Nanobody mutants against protein phosphatase 4 regulatory subunit 3

The target is serine/threonine-protein phosphatase 4 regulatory subunit 3 from Bilateria, possibly a single domain of it. Its binding site lies mostly on strands.

Target sequence: MSDTRRRVKVYTLNEDRQWDDRGTGHVSSTFVERLKGISLLVRAESDGSLLLESKISPNTAYQKQQDTLIVWSEADNYDLALSFQEKAGCDEIWEKICQVNWSRVGIFCFCCFVSLCWSTGLSPLRI

Starting nanobody (VHH) sequence: DVQLQASGGGSVQAGGSLRLSCVASQNISEFNSLGWYRQVPGSQRERVALIQFGSITYAGSVEGRFTISRDNAKNSIYLQMNNLKPEDSAVYYCRAEDFDSYWGQGTQVTVSS

A model of the two together, with the target as the first chain:
């Protein structure tokens, strides 16, 4: 059985500003006790290993690009991208990121305007 | 199954130019990564020029001299190589990647002093 809606490839940006393929897996969002928050998890389809465990943070600028790409930075010089096989899956994870960050900030959430944030100063052209 | 056909290699003198072409058997607009790699005997393949998510990067040794481009209508990617040097001699491979990787069979570039 194929779950293509959640299928993603994980990329990390290297020192030469090229994206390194870290593997293909299935993304989910769940509360992780160790991280004290709703987190994005990607489990490799090859062996079930964890390719990504990243807490959703209101201090992180997430960008949705090209309908199927979510990009953000974990730290200086540690950029990540999820490339989704299906737009619907990208939209679902994007909505979850927005919901989590909205509830941390209250009534107004900057993340809810990320598709509009293309006009507010964050450049999508890194991709 | 995607097939890539690389062509345009040859022999030139230093300072010369070549244009490599790579034709894919299907639509290239859906690949995450498209690009050119090269390999000299006894070494690993190295990245030369990539288009990833619409962004272009080059190896430092070729920046300013090589230009990667694409033509989605022709399912093709290109590498324009100017001011060639003997150290650019290698087999050049094109690659396309989405959730799988596909490689061309390579085209030889030889630059003589």
């Amino acid at each position: 059985m194929s779950d293509t809606r959640r299928r993603v490839k994980v990329y990390t940006l290297n020192e030469d500003r090229q994206w390194d393929d870290r593997g293909t897996g299935h993304v989910s969002s769940t509360f992780v006790e160790r991280l004290k928050g709703i987190s994005l998890l990607v489990r490799a389809e090859s062996d079930g290993s964890l390719l990504l465990e990243s807490k959703i943070s209101p201090n992180t600028a997430y960008q949705k690009q090209q309908d199927t790409l979510i990009v953000w930075s974990e730290a200086d010089n540690y950029d990540l991208a999820l490339s989704f096989q299906e737009k619907a899956g990208c939209d679902e994870i994007w909505e979850k990121i927005c919901q989590v960050n909205w509830s941390r900030v209250g009534i107004f959430c900057f993340c809810c305007f990320v598709s509009l944030c293309w006009s507010t100063g964050l450049s999508p052209l890194r991709i | 199954d995607v097939q890539l056909q690389a062509s345009g290699g040859g022999s030139v003198q230093a300072g010369g130019s070549l244009r490599l072409s790579c034709v894919a058997s299907q639509n290239i607009s859906e690949f995450n990564s498209l690009g050119w790699y090269r390999q000299v005997p006894g070494s690993q393949r190295e990245r030369v020029a990539l288009i990833q998510f619409g962004s272009i990067t080059y190896a430092g040794s070729v920046e300013g001299r090589f230009t990667i481009s694409r033509d989605n209508a022709k399912n093709s990617i290109y590498l324009q190589m100017n001011n060639l040097k003997p150290e650019d001699s290698a087999v050049y491979y094109c690659r396309a990647e989405d959730f799988d990787s596909y490689w061309g069979q390579g085209t030889q570039v030889t630059v003589s002093s």

Numbering is sequential along each chain, not by an antibody scheme. The site includes target Y11, W19 and L69, which offer aromatic and aliphatic surface, and a more polar patch around target R7, K9, T24, S83 and Q85. All structures and binding effects here are computed, not measured. Each mutant is made from the working design, the best binder so far, which is initially the starting nanobody.

1. E97->R reverses a charge in CDR3, where the glutamate lies against target K9 and hydrogen-bonds to target Y11, close to the acidic target D21. The mutant's predicted affinity decreases sharply. The model cannot place it reliably, so there are no new contacts to read. Facing target K9 with a positive charge may cost more than relieving repulsion from D21 gains.

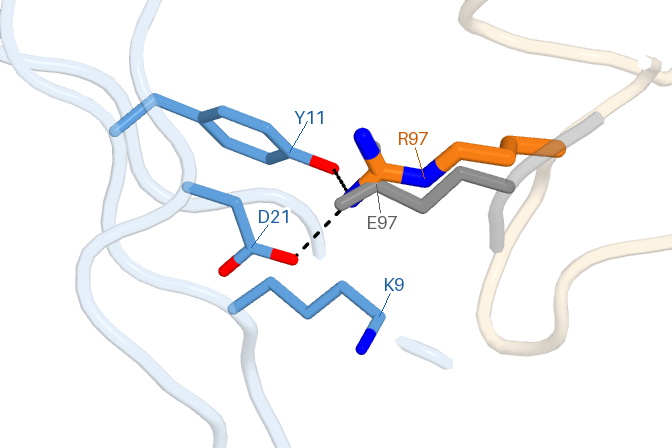
Binder E97->R with target K9, Y11 and D21, showing the old side chain in gray, the new one in orange and target residues in blue. In every panel, a dashed line is a polar contact in that particular model; some don't hold up in repeat predictions, and the text doesn't count them.

2. L50->D + F99->K puts charges at two hydrophobic positions. Binder L50 in CDR2 touches target Q18, and binder F99 in CDR3 nestles among target R7, V8, K9, T24, S83, F84 and Q85. This mutant should, by prediction, bind far less tightly than the working design. No dependable complex emerges. Lysine plausibly suits the basic target R7 and K9 poorly, though either mutation could be responsible.

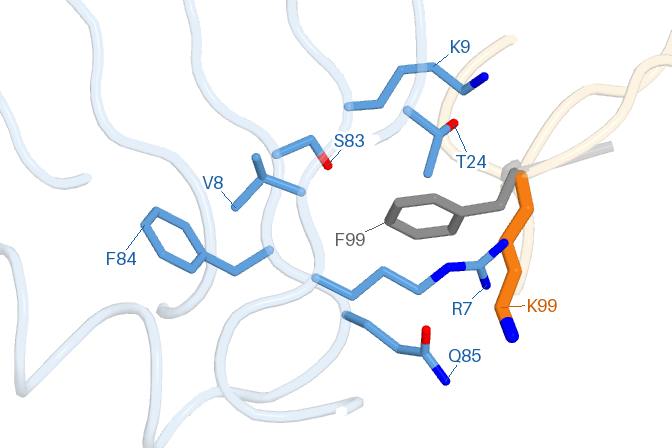
Binder F99->K, overlaid on the working design's pose, with target R7, V8, K9, T24, S83, F84 and Q85.

3. Q52->L replaces a CDR2 glutamine that rests on target W19 and hydrogen-bonds to its backbone. The binder is expected to bind much less tightly, and its placement is uncertain. Leucine's side chain cannot make that bond, which the loop may need with its present neighbours.

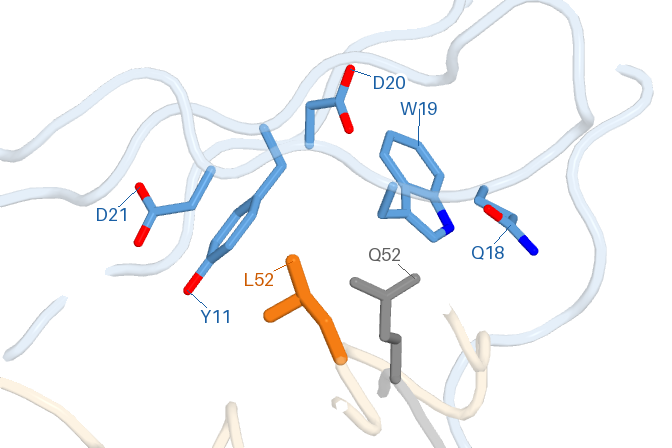
Binder Q52->L with target Y11, Q18, W19, D20 and D21.

4. F99->D changes only the CDR3 ring lying between target R7, K9, F84 and their neighbours. The model predicts severely impaired binding and settles on no clear arrangement. Even with basic target residues nearby, a short acid apparently cannot replace the ring's broad contact.

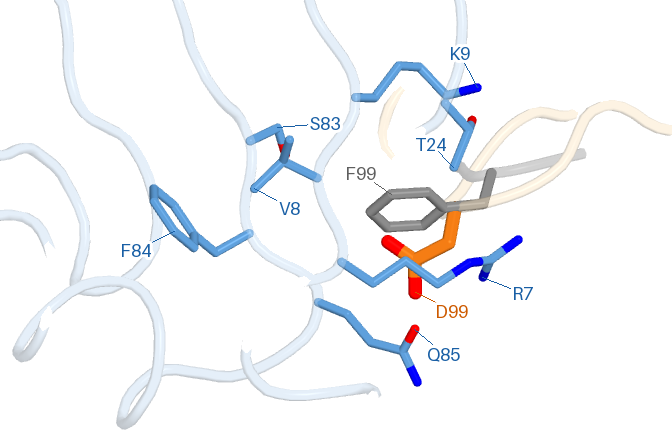
Binder F99->D with target R7, V8, K9, T24, S83, F84 and Q85.

5. E97->L makes the CDR3 position beside target K9, Y11 and D21 nonpolar. Predicted affinity is reduced, though less than with arginine. The geometry is unresolved, but both results suggest that glutamate's charge or its hydrogen bond to target Y11 is useful here.

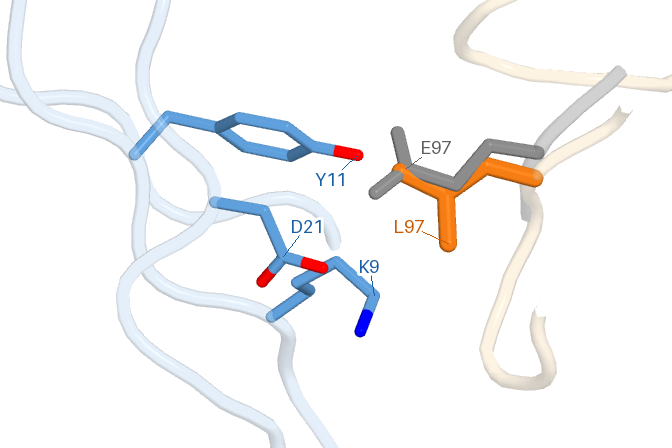
Binder E97->L with target K9, Y11 and D21.

6. F53->E + F99->H alters two phenylalanines: binder F53 in CDR2 covers target Y11, W19 and L69, while binder F99 occupies the patch around target V8. Modelled affinity falls steeply, with no trustworthy placement. Both patches probably lose hydrophobic contact, in shares that cannot be separated.

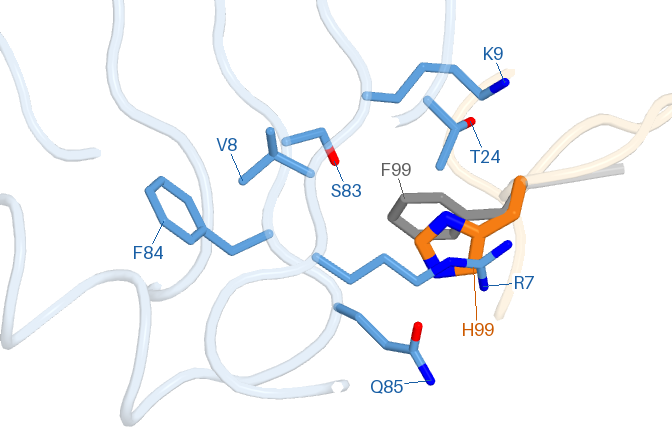
Binder F99->H, overlaid on the working design's pose, with target R7, V8, K9, T24, S83, F84 and Q85.

7. F53->Y adds a hydroxyl to the ring touching target Y11, W19 and L69. The mutant is predicted to bind far less tightly than the working design. Its contacts cannot be assigned, but this hydrophobic patch may lack room or a polar partner for the hydroxyl.

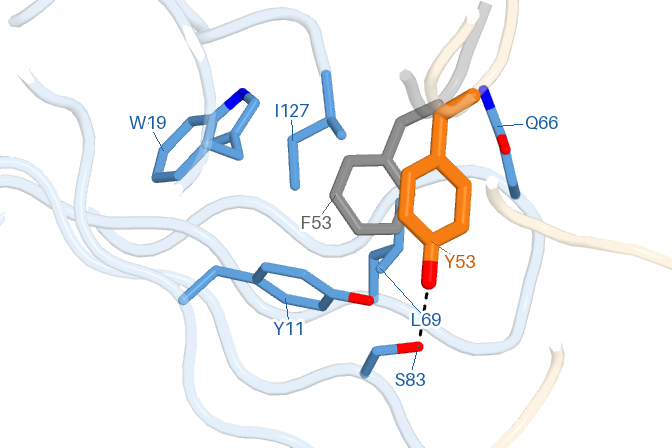
Binder F53->Y with target Y11, W19, Q66, L69, S83 and I127.

8. G54->I + F99->D enlarges a CDR2 glycine with no lasting target contact and replaces the ring beside target V8 and F84. The binder is expected to bind much less tightly, and no reliable complex is found. F99->D alone gives a similar result, so the isoleucine's effect is unknown.

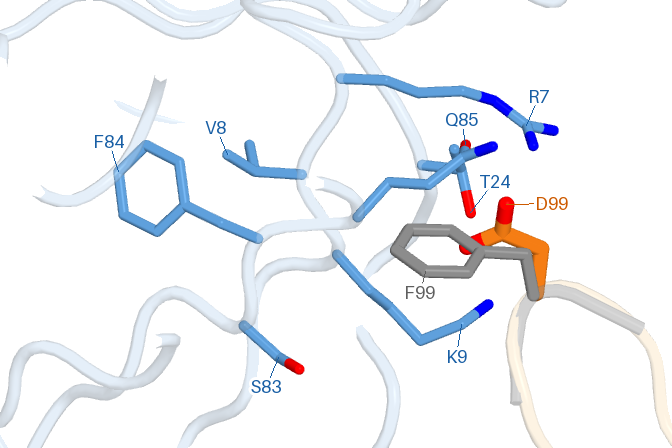
Binder F99->D, overlaid on the working design's pose, with target R7, V8, K9, T24, S83, F84 and Q85.

9. L50->F + S55->Q + D98->F adds bulk to CDR2 and CDR3. Binder L50 meets target Q18, binder S55 has no stable partner, and binder D98 grazes target K9 and Y11. The model indicates greatly impaired binding. Crowding by the new rings is possible, but there is no credible structure to check.

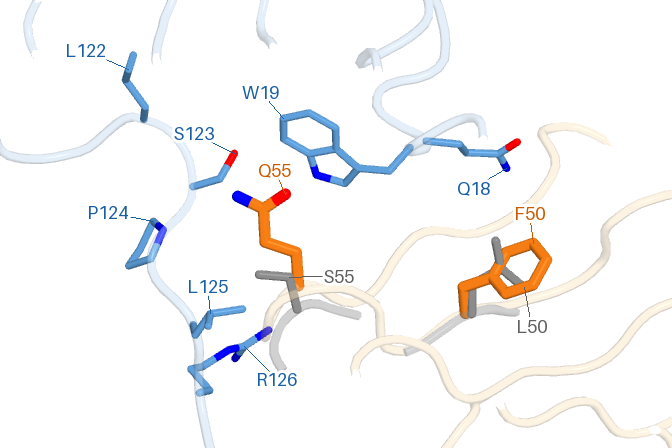
Binder L50->F + S55->Q with target Q18, W19 and L122 through R126.

10. N32->D + F53->L + S55->L spans CDR1 and CDR2. Binder N32 hydrogen-bonds to target Y11 and S83, binder F53 covers target Y11, W19 and L69, and binder S55 is unengaged. Predicted affinity is greatly improved, and this becomes the working design. In a shifted pose, binder D32 keeps both bonds, leans on target Y11 and forms a salt bridge with target R126. Binder L53 touches target Y11, W19 and L125, with its backbone bonded to W19, and binder L55 also meets W19. Binder G54 and R70 reach target L125 and I127, respectively, while binder R47 and T57 lose their hydrogen bonds to target Q18, and R47 its salt bridge to target D20. Leucines around the tryptophan and the new charge pair may both contribute.

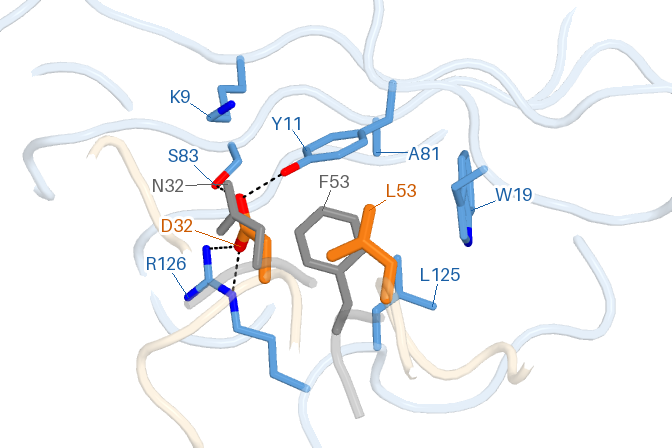
Binder N32->D + F53->L with target K9, Y11, W19, A81, S83, L125 and R126.

11. D98->K reverses a CDR3 charge that now only brushes target K9. Computed affinity increases, and the mutation is carried forward. The pose shifts again: binder K98 lies along target S83, hydrogen-bonds to it and to the backbone of target F84, and bonds through its own backbone to target K9. The longer, hydrogen-donating side chain seems to outweigh the losses, which include the salt bridge to target R126 and binder L53's backbone bond.

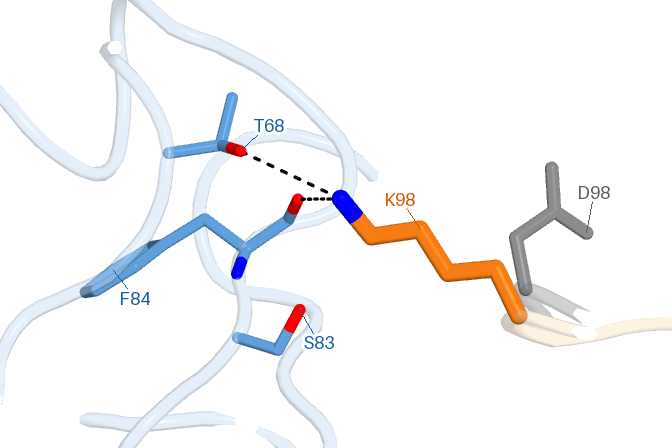
Binder D98->K with target T68, S83 and F84.

12. S29->N changes a CDR1 serine with no persistent target contact. In the model, the mutant should bind about as well as the working design. Asparagine finds no partner either, which likely explains the result, and it is not kept.

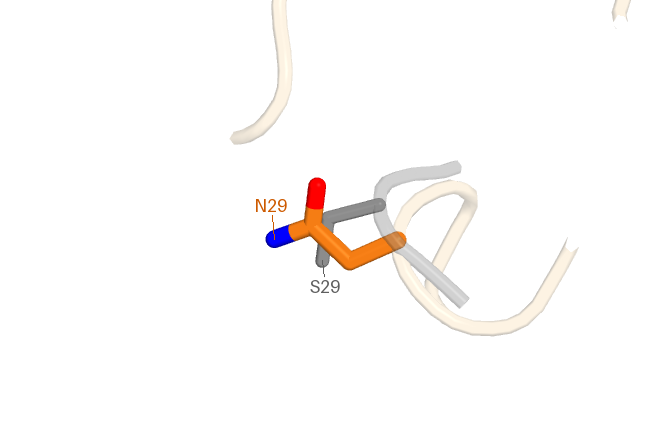
Binder S29->N, with no target residue near enough to draw.

13. D32->L + L53->V replaces the aspartate bonded to target Y11 and S83 and shortens the leucine now against target Y11, W19 and L69. The binder is expected to bind far less tightly. It docks differently, with binder L32 against target W19, V71 and A81, and binder V53 touching target Y11 and bonding to it through the backbone. Losing the polar anchor may drive the rearrangement, although valine's part is not isolated.

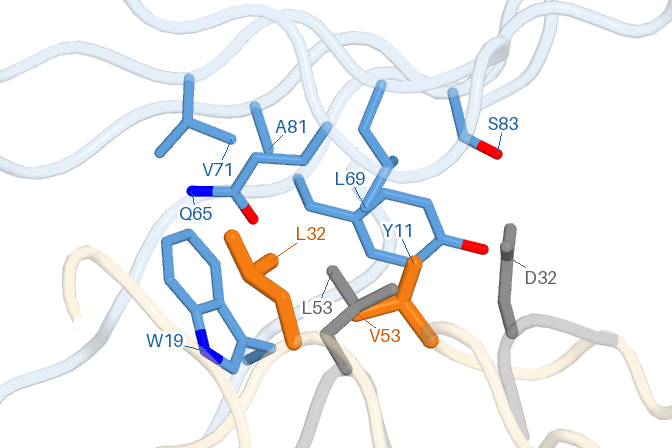
Binder D32->L + L53->V with target Y11, W19, Q65, L69, V71, A81 and S83.

14. L53->F restores the original ring where leucine meets target Y11, W19 and L69. The model reports impaired binding. Phenylalanine touches the same residues, and binder R47 and Q52 regain hydrogen bonds to target Q18 and W19, so the contacts do not explain the drop. Leucine may simply fit this pose better.

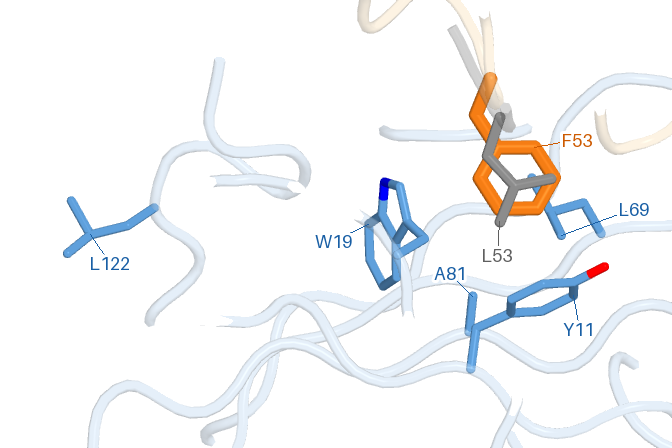
Binder L53->F with target Y11, W19, L69, A81 and L122.

15. Q52->N + G54->E + F99->I changes the glutamine on target W19, the glycine skimming target L122 and the ring in the patch around target V8. Predicted affinity is reduced. Binder N52 and E54 hardly reach the target, binder I99 misses target T24 and F84, and binder K98 loses its bonds to target K9 and F84. New salt bridges, from binder E97 to target K9 and binder D100 to target R7, apparently do not repay the thinner packing.

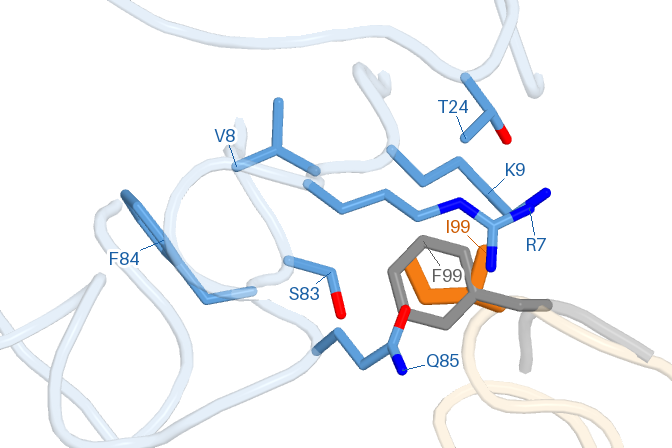
Binder F99->I with target R7, V8, K9, T24, S83, F84 and Q85.

16. E30->S + Q52->L changes a CDR1 glutamate without stable target contact and the glutamine resting on target W19. Predicted affinity increases, and both mutations join the working design. Binder S30 stays unengaged, while binder L52 contacts both target Y11 and W19. Binder L53 regains its backbone bond to target W19 and binder F99 reaches target S83, though binder K98 loses its backbone bond to target K9. Unlike in mutant 3, the glutamine has no hydrogen bond left to lose, which may let leucine suit the aromatic surface. A contribution from E30->S cannot be excluded.

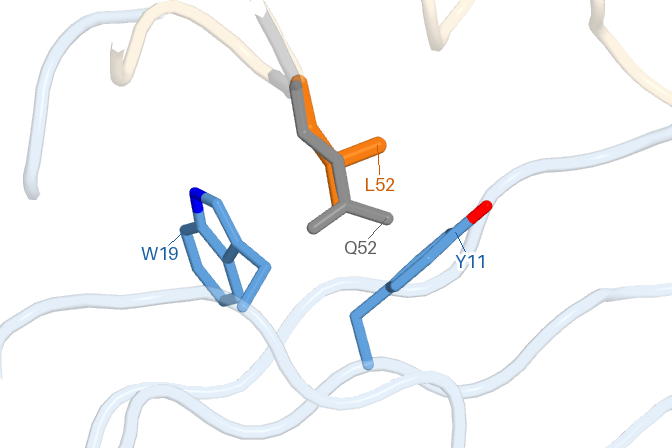
Binder Q52->L with target Y11 and W19.

17. D32->N removes the charge from the CDR1 residue bonded to target Y11 and S83. The mutant is predicted to bind less tightly than the working design. Asparagine keeps both bonds, but binder K98 loses its own to target S83. The acid may help organize this polar network, perhaps by holding the lysine in place.

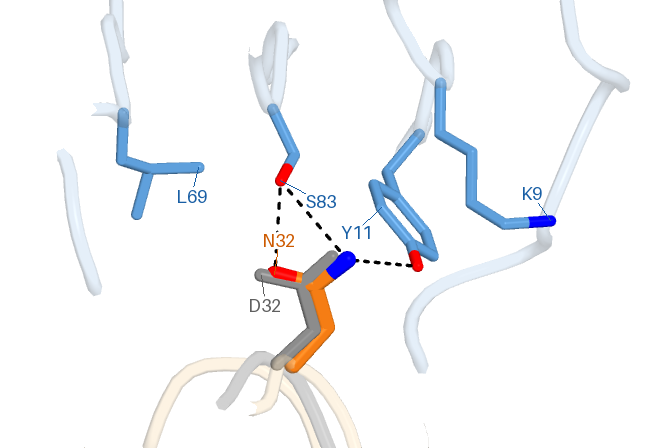
Binder D32->N with target K9, Y11, L69 and S83.

18. S29->G + F99->Y trims a serine that now grazes target Q66 and adds a hydroxyl to the ring among target K9, S83, F84 and their neighbours. The binder is expected to bind much less tightly. Binder G29 remains peripheral, while binder Y99 hydrogen-bonds to the backbones of target K9 and S83 but loses packing against S83 and F84. Burying the hydroxyl may cost more than those bonds return, and glycine could also loosen CDR1.

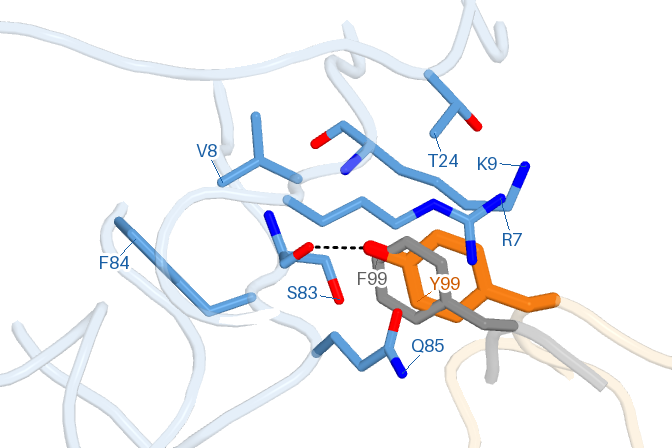
Binder F99->Y with target R7, V8, K9, T24, S83, F84 and Q85.

19. L52->F + L53->W + F99->N enlarges two leucines on target Y11 and W19 and shrinks the CDR3 ring beside target V8. The model predicts strongly impaired binding. The pose shifts, and both new rings still touch target Y11 and W19, but binder W53 lacks the backbone bond to W19. Binder N99 only contacts target Q85 and bonds to the backbone of target K9. Vacating that patch is a likely cost, possibly compounded by bulk in CDR2.

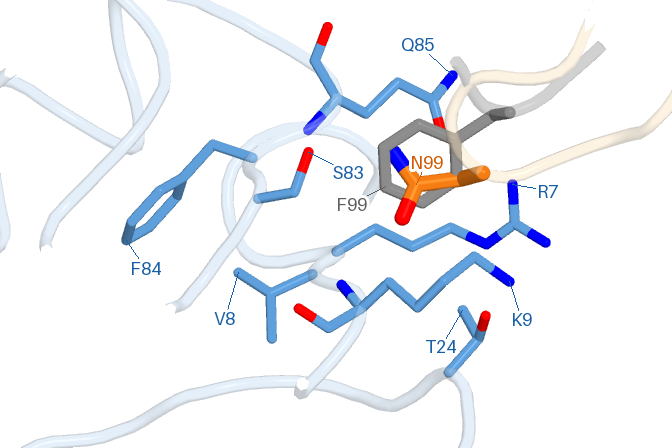
Binder F99->N with target R7, V8, K9, T24, S83, F84 and Q85.

The best design overall is mutant 16, carrying E30->S + N32->D + Q52->L + F53->L + S55->L + D98->K. Its interface is modelled with confidence, and it is predicted to bind far more tightly than the starting nanobody.

Final sequence: DVQLQASGGGSVQAGGSLRLSCVASQNISSFDSLGWYRQVPGSQRERVALILLGLITYAGSVEGRFTISRDNAKNSIYLQMNNLKPEDSAVYYCRAEKFDSYWGQGTQVTVSS

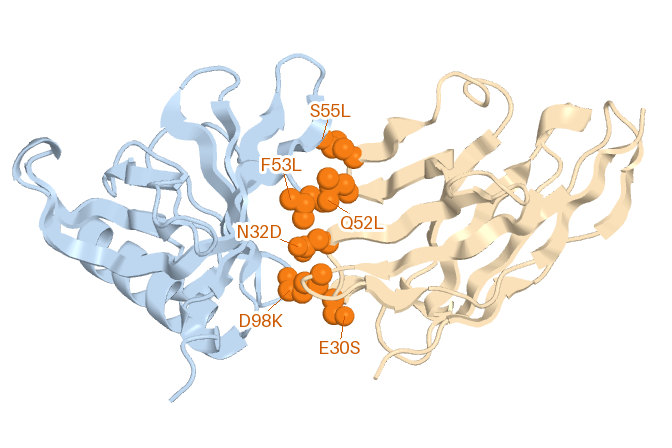
The whole final complex, with the target pale blue, the binder pale orange and side chains that differ from the start as orange spheres.

The predictions favor two hydrophobic contacts joined by a polar network. One is phenylalanine at binder 99, set among target R7, V8, K9, T24, S83, F84 and Q85. Every mutant replacing it fares worse, although only aspartate is tested alone. The other is a cluster of leucines at binder 52, 53 and 55 over target W19, with the first two also covering target Y11 and binder T57 touching target Q18 nearby. Leucine at 52 is favored only in the remodelled interface, where it arrives with E30->S.

Between these contacts, the model prefers aspartate at binder 32, bonded to target Y11 and S83, and lysine at binder 98, bonded in the final complex to target T68 and S83. Glutamate at binder 97 outperforms arginine and leucine in the starting design. The predictions argue against aromatic bulk at binder 53, a neutral residue at binder 32, and giving up close packing at binder 99 for extra hydrogen bonds or charge.